Engineer: The target is D-alanyl carrier protein from Streptococcus pneumoniae: MDIKSEVIEIIDELFMEDVSDMMDEDLFDAGVLDSMGTVELIVEIENRFDIRVPVTEFGRDDWNTANKIIAGIVELQNA

The starting nanobody, numbered sequentially, is: QVQLVESGGGLVQAGGSLRLSCAASGSTSSVKADGWYRQAPGKERELVAAIIRKYGTKYYADSVKGRFTISRDNAKNTVYLQMNSLKPEDTAVYYCAAYGGRRTDHYWGQGTQVTVSS

In silico complex, binder last:
């Protein structure tokens, strides 16, 4: 399963939201994500992709859309 | 429906310690994370600590890292916040929260006041 499909699945599993038609929408403004949900999402991503997400390097604006999350995962996998 | 009741707040001198408790009742099987938030006067409510139930991973805000410890007793359905080396800037109303379900479903307690005097 590719990273895009996995991210869409994670968001659906954690928040019961299908973001496949809102990949560039700010997830905080859409009510999909908040502070607790961000922690939950980061932890799930770390475990699914076997990466370490340094929260201080990726602020809200860096991770506030599904496409940004995908890009962040790709960057961390290649680091 | 989940109901949360905080306890353990109070007045303490700087450098002191407090232990907050959050007893949960009702159906908690859908809860995915437990947390403590705080809100100081004139400030927005901020996440202080969390436990992600699936992995047992703990999160702490930078301002409390090394001083606060979150833990959970599954048998008692209770979440704790051990607060050590307290500072006046830790003064706030502390809320426990249970997170789960659709979008941003949260259950909140009523809050417990923590006041740290200099």
């Amino acid at each position: 399963m590719d990273i895009k499909s996995e991210v869409i699945e994670i968001i659906d599993e954690l928040f019961m939201e299908d973001v496949s038609d809102m990949m560039d929408e700010d997830l905080f403004d859409a009510g999909v994500l908040d502070s607790m949900g961000t922690v939950e999402l980061i932890v799930e991503i770390e475990n699914r992709f076997d990466i370490r997400v340094p929260v201080t390097e990726f602020g809200r604006d860096d991770w506030n859309t599904a496409n940004k999350i995908i890009a962040g995962i790709v960057e961390l996998q290649n680091a | 429906q989940v109901q949360l009741v905080e306890s353990g707040g109070g007045l303490v001198q700087a450098g002191g310690s407090l232990r907050l408790s959050c007893a949960a009742s009702g159906s908690t099987s859908s809860v995915k994370a437990d947390g403590w938030y705080r809100q100081a006067p004139g400030k927005e409510r901020e996440l202080v600590a969390a436990i992600i139930r699936k992995y047992g991973t703990k999160y702490y805000a930078d301002s409390v890292k090394g001083r606060f410890t979150i833990s959970r007793d599954n048998a008692k359905n209770t979440v704790y916040l051990q607060m050590n080396s307290l500072k006046p800037e830790d003064t706030a109303v502390y809320y426990c929260a249970a997170y789960g379900g659709r979008r941003t479903d949260h259950y909140w307690g009523q809050g417990t006041q923590v006041t740290v005097s200099s």

Analyst: All structures and binding outcomes here are computed, not measured.

Engineer: What does R103I do? In CDR3, R103 forms a salt bridge with target E17 and a backbone hydrogen bond with F15.

Analyst: It is predicted to strengthen binding and becomes the reference. I103 lies against target G31, V32, L33 and D34, a partly hydrophobic loop that probably suits isoleucine. Binder Y37 loses contact with target M36.

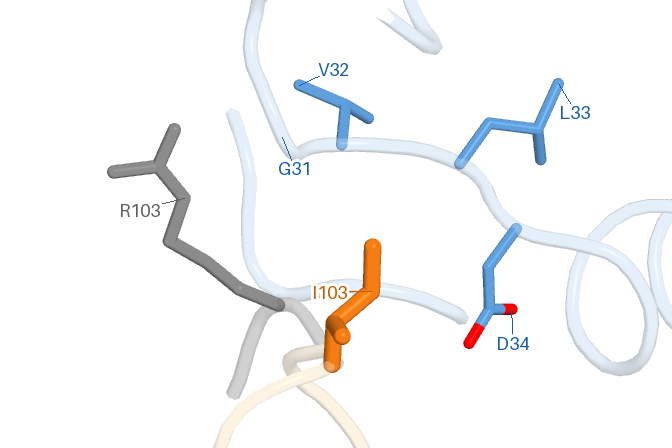
R103I near target G31 to D34, with the old side chain gray, the new one orange and target residues blue. Dashes in these pictures mark polar contacts in a single prediction; the text follows the consensus of the predictions, so the two can differ.

Engineer: And Y59T+Y99F? Y59 in CDR2 touches target V39, while Y99 in CDR3 covers F15, M36, G37 and E40.

Analyst: Predicted affinity is far lower. No reliable binding arrangement emerges, so neither mutation can be singled out.

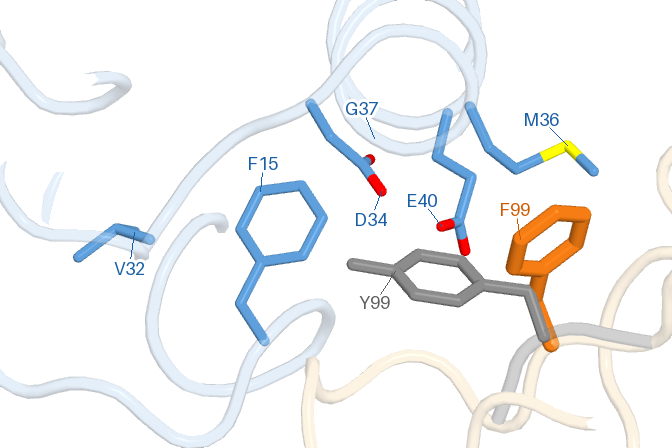
Y99F with target F15, M36, G37 and E40.

Engineer: What about K32R+I103L? K32 in CDR1 hydrogen-bonds to the backbone of target E13 and L14, and I103 rests on the G31 to D34 loop.

Analyst: Predicted affinity is essentially unchanged, so the reference stays. R32 contacts target L14 and forms a salt bridge with E40, while L103 only grazes V32. Gains and losses may cancel.

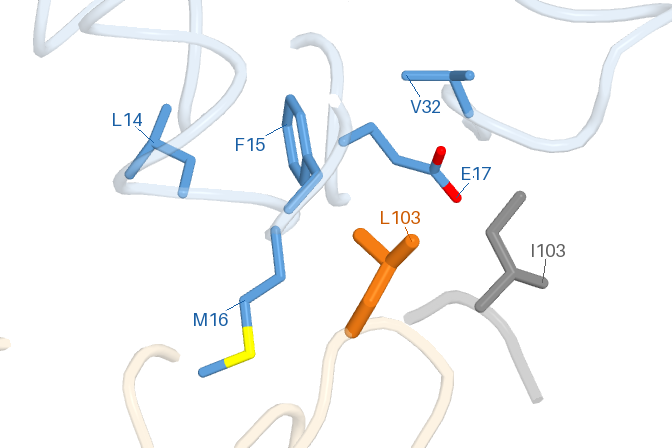
I103L with target L14 to E17 and V32.

Engineer: Suppose I103L comes with I52F instead? I52 in CDR2 sits against target V39, E40 and V43.

Analyst: I52F+I103L is predicted to weaken binding sharply. F52 trades target V43 for M36, L103 moves to M16, and binder A33 loses its contacts. Since I103L was tolerated alongside K32R, the bulky ring is the likelier cause.

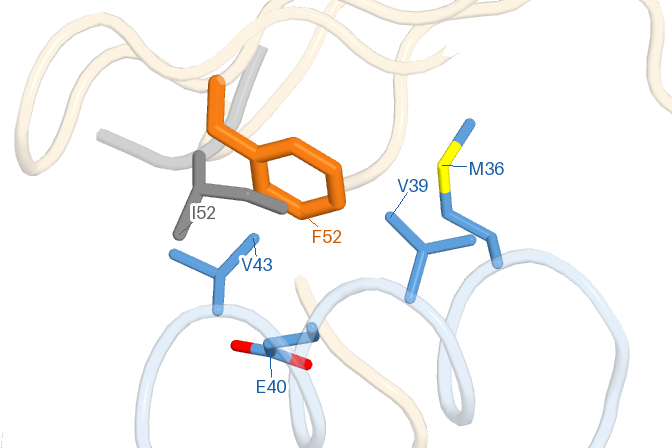
I52F with target M36, V39, E40 and V43.

Engineer: How does K32L+A50W fare? K32 has its bonds to the target backbone, and A50 in CDR2 just brushes M36.

Analyst: Predicted affinity falls a long way. The nanobody binds differently, with L32 on target V43 and W50 on V39. Lost hydrogen bonding or crowding by tryptophan could be responsible.

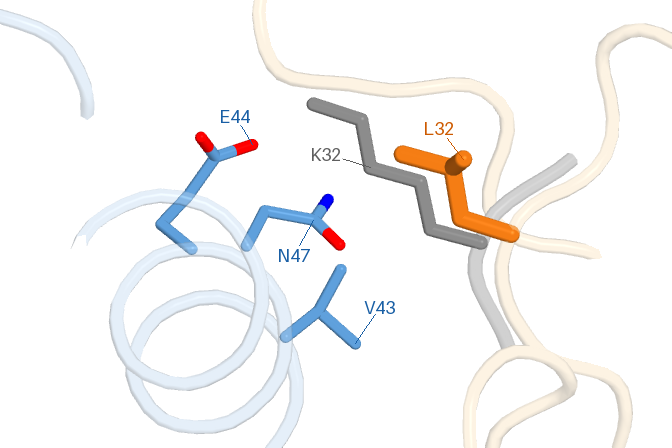
K32L with target V43, E44 and N47.

Engineer: And I52V+R102M? I52 covers target V39, E40 and V43. R102 in CDR3 packs against M16, bonds to its backbone and pairs with E17.

Analyst: The pair is predicted to weaken binding. V52 keeps the same partners, but M102 retains only the packing, and binder I103 leaves target V32 and L33. Losing arginine's polar contacts may matter, though the smaller valine could contribute.

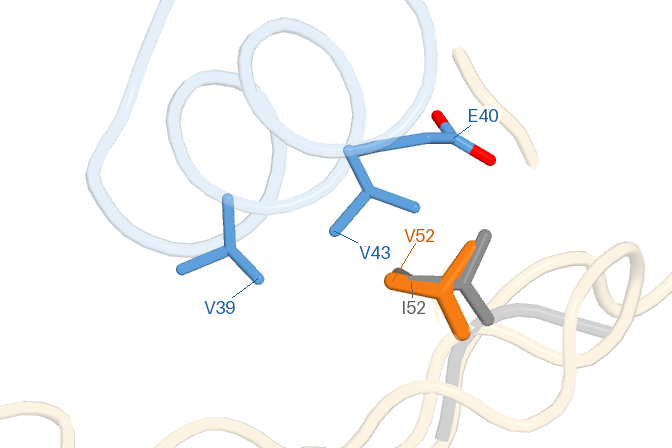
I52V with target V39, E40 and V43.

Engineer: What of Y55L+R102M, replacing that arginine again? Y55 in CDR2 lies along target V43, E44 and N47, hydrogen-bonding to E44.

Analyst: Predicted affinity is much lower, and the complex has no dependable pose. Removing polar contacts in both loops may be too costly.

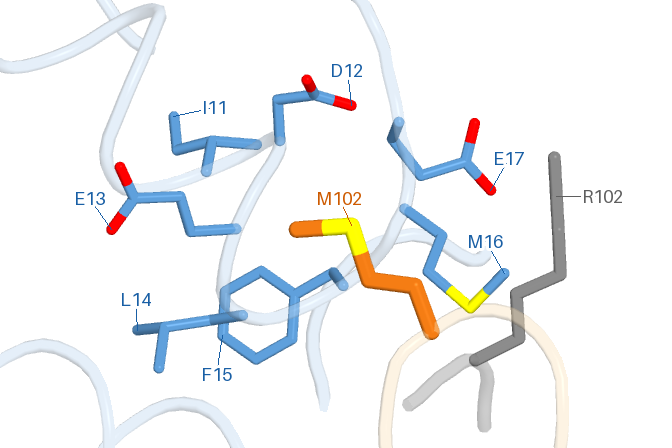
R102M with target I11 to E17.

Engineer: What about Y59L alone, where tyrosine touches target V39?

Analyst: It is predicted to weaken binding. L59 still reaches V39, so the contacts don't explain the drop. The broad ring may simply cover that surface better.

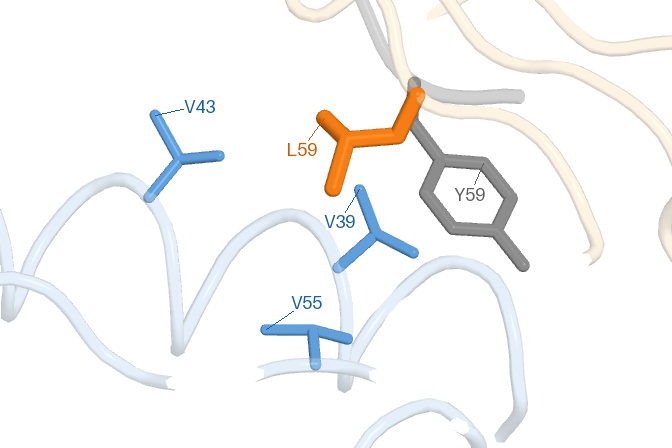
Y59L with target V39, V43 and V55.

Engineer: Y55F+Y99F removes hydroxyls. Y55 bonds to target E44, and Y99 spans F15, M36, G37 and E40. What happens?

Analyst: Binding is predicted to weaken greatly. The nanobody repositions, taking F55 to target E46, D50, I51 and R52, while F99 hardly meets E40. The Y55 hydroxyl may help set the pose, but it isn't tested alone.

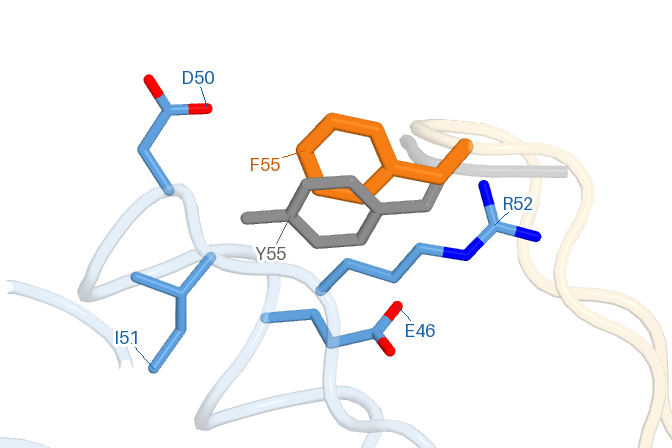
Y55F with target E46, D50, I51 and R52.

Engineer: And Y99T+H106Y? Y99 has that broad footprint, while H106 in CDR3 only skims target D34 and M36.

Analyst: Predicted affinity is higher, making this the reference. T99 contacts only target M36, but Y106 packs against D34 and M36 and hydrogen-bonds to D34. Binder Y37 regains M36, while I103 loses V32 and L33. Tyrosine's longer reach at 106 plausibly helps, though the mutations aren't separated.

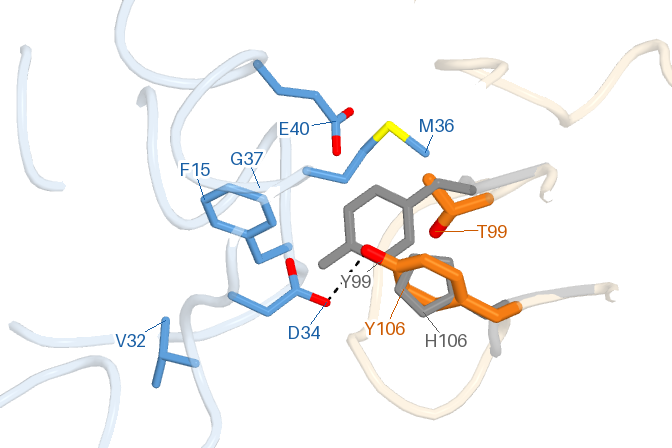
Y99T+H106Y with target F15, D34, M36, G37 and E40.

Engineer: What does Y59L+G101M do? Y59 rests on target V39, and G101 in CDR3 lightly touches L14, F15 and M16.

Analyst: It is predicted to weaken binding substantially. L59 keeps target V39, M101 makes only glancing contacts, and binder K32 loses its bond to E13. The drop exceeds that of Y59L earlier, suggesting methionine adds a cost.

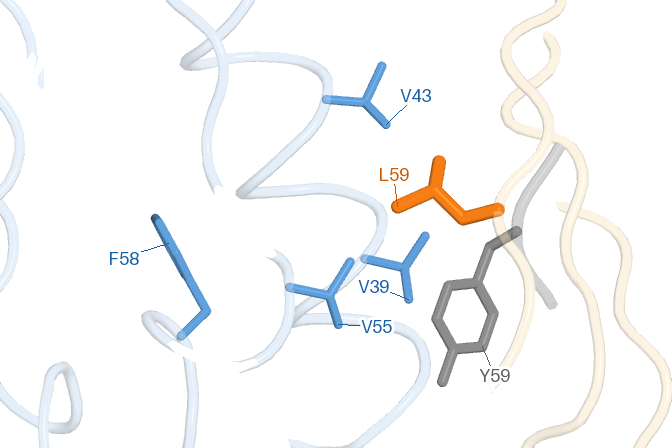
Y59L with target V39, V43, V55 and F58.

Engineer: And G101A+R102P? G101 skirts target L14 to M16, and in this reference R102 just packs against M16.

Analyst: Predicted affinity is lower. Neither new residue holds a contact, the pose shifts, and binder K32 and A33 let go of the target. Replacing flexible glycine and adding rigid proline probably reshapes CDR3.

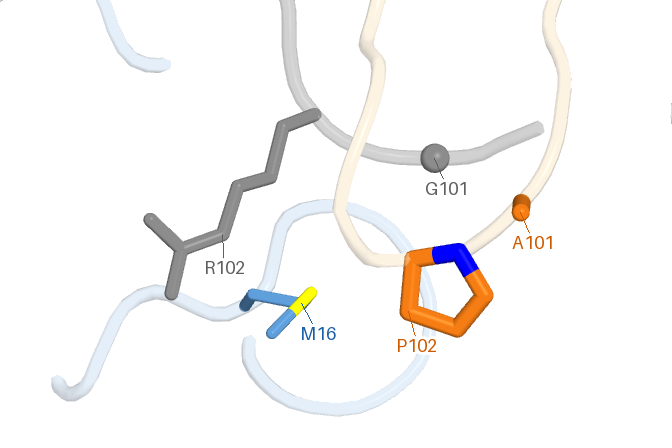
G101A+R102P with target M16.

Engineer: How about K32H+T99Y? K32 bonds to the backbone of target E13 and L14, and T99 touches M36.

Analyst: This design is predicted to strengthen binding and takes over as the reference. H32 packs against target L14 and E40 and hydrogen-bonds to E40. The restored Y99 covers M36 and G37, and binder A50 takes up M36 as Y106 leaves it. Histidine's polar ring seems suited to a mixed hydrophobic and acidic site, though either mutation could drive the gain.

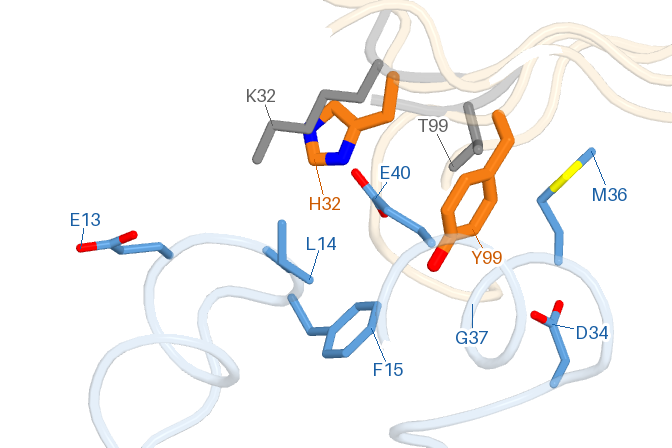
K32H+T99Y with target E13, L14, M36, G37 and E40.

Engineer: What about G101D+R102N? G101 grazes target L14, F15 and E40. R102 now bonds to the F15 and M16 backbone and pairs with E17.

Analyst: Predicted affinity drops steeply. In a different pose, D101 brushes target E44 and N102 hydrogen-bonds to E13. Swapping positive charge for negative probably suits this acidic surface poorly.

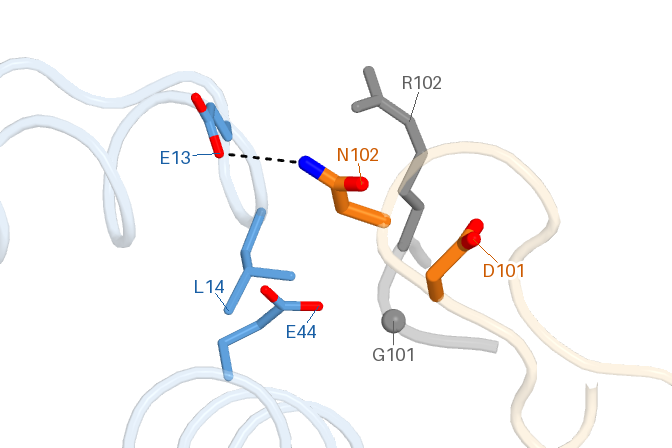
G101D+R102N with target E13, L14 and E44.

Engineer: And A33W+Y99L? A33 in CDR1 touches target M36, as does Y99, which also reaches G37.

Analyst: Binding is predicted to be far weaker, with no credible pose. Tryptophan may not fit where alanine sat, but leucine's share is unknown.

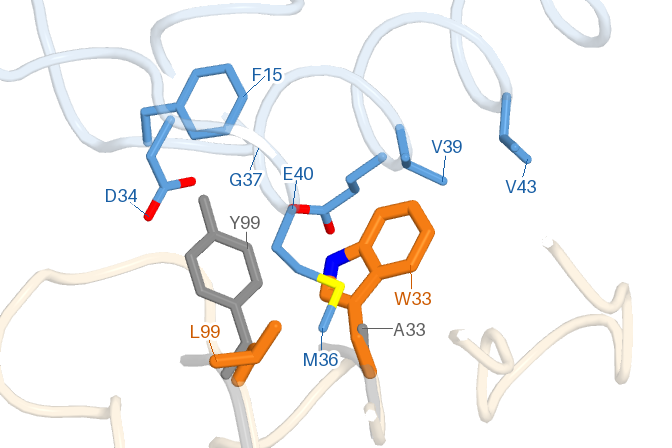
A33W+Y99L with target M36, G37, V39 and E40.

Engineer: What happens with D34I+R102Y? The binder's own D34, in CDR1, scarcely touches target M36, while R102 engages F15, M16 and E17.

Analyst: Predicted affinity is much lower. I34 has no stable target contact, and Y102 packs against F15 and M16 without arginine's hydrogen bonds or salt bridge. That loss may matter, as may an effect of I34 on the binder's shape.

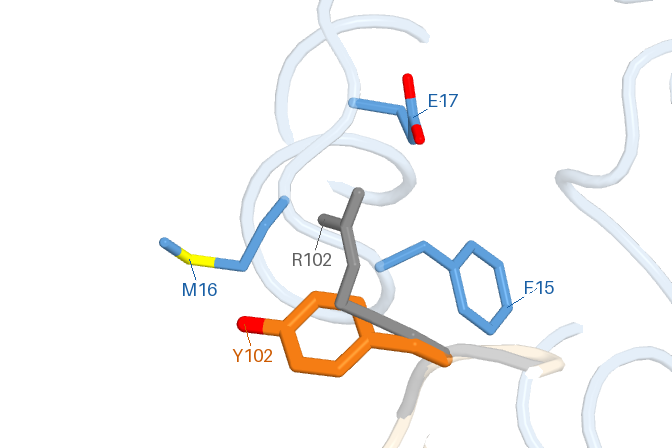
R102Y with target F15, M16 and E17.

Engineer: And Y99E alone, replacing the ring on target M36 and G37?

Analyst: It is predicted to weaken binding severely. E99 sits near target E40, binder H32 loses E40, and A50 loses M36. Charge repulsion is the likely reason, together with lost packing.

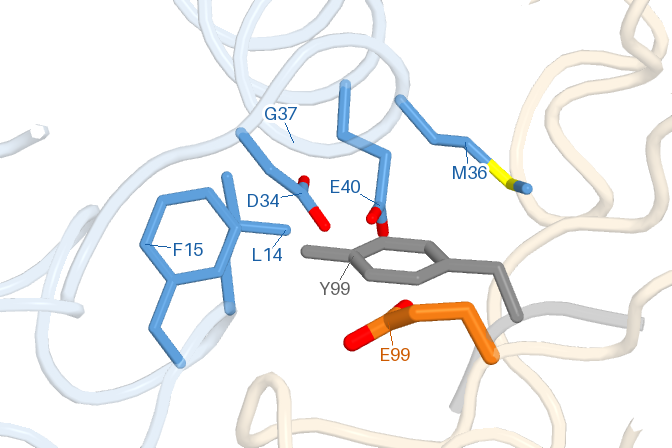
Y99E with target F15, D34, M36, G37 and E40.

Engineer: What of Y55L+Y59M? Y55 lines target V43, E44 and N47, and Y59 meets V39.

Analyst: Predicted affinity is lower. L55 keeps target V43 and N47 but loses E44, including the hydrogen bond. M59 reaches V39, V43 and V55, and binder D62 touches T56. The added packing apparently cannot make up for the tyrosines.

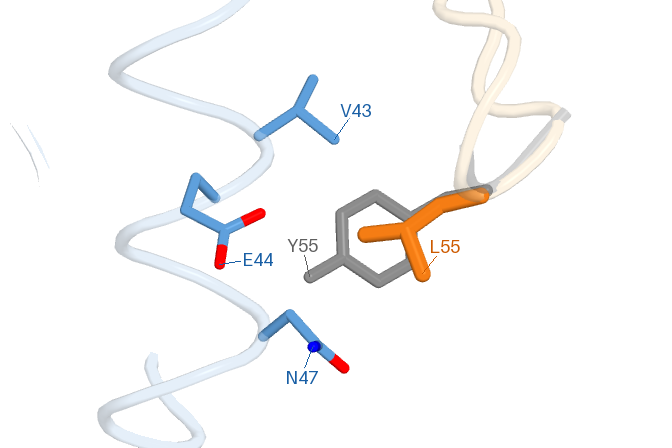
Y55L with target V43, E44 and N47.

Engineer: Which design is best overall?

Analyst: K32H+R103I+H106Y, with a confidently modelled interface and far higher predicted affinity than the start: QVQLVESGGGLVQAGGSLRLSCAASGSTSSVHADGWYRQAPGKERELVAAIIRKYGTKYYADSVKGRFTISRDNAKNTVYLQMNSLKPEDTAVYYCAAYGGRITDYYWGQGTQVTVSS

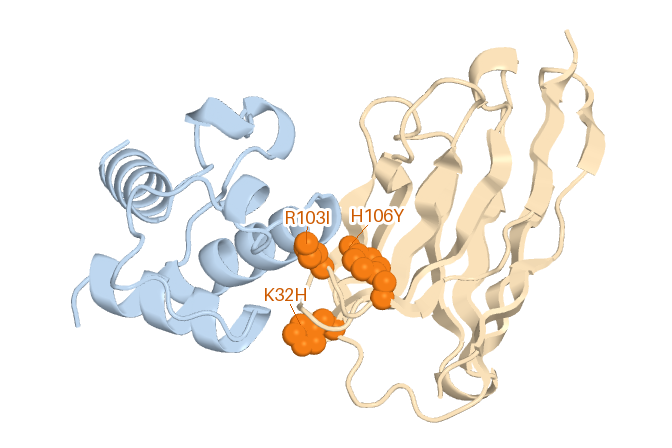
The final complex, with the target pale blue, the binder pale orange and side chains that differ from the start as orange spheres.

Engineer: So what does this target want from a binder?

Analyst: The predictions favor close packing along the target helix bearing M36, V39 and V43, with polar partners for nearby acidic residues. Binder A33, Y37, L47, A50 and Y99 surround M36, while I52, Y55, T57 and Y59 cover V39 and V43. Among the acids, target E40 pairs with binder H32, E44 with K54 and Y55, E17 with R102, and D34 with Y106. Position 103 favors isoleucine over arginine against the target's loop.

They disfavor negative charge at binder position 99 and leucine at 59. Less certainly, because those mutations came in pairs, they argue against bulky rings at 33, 50 and 52, and against replacing Y55, G101 or R102.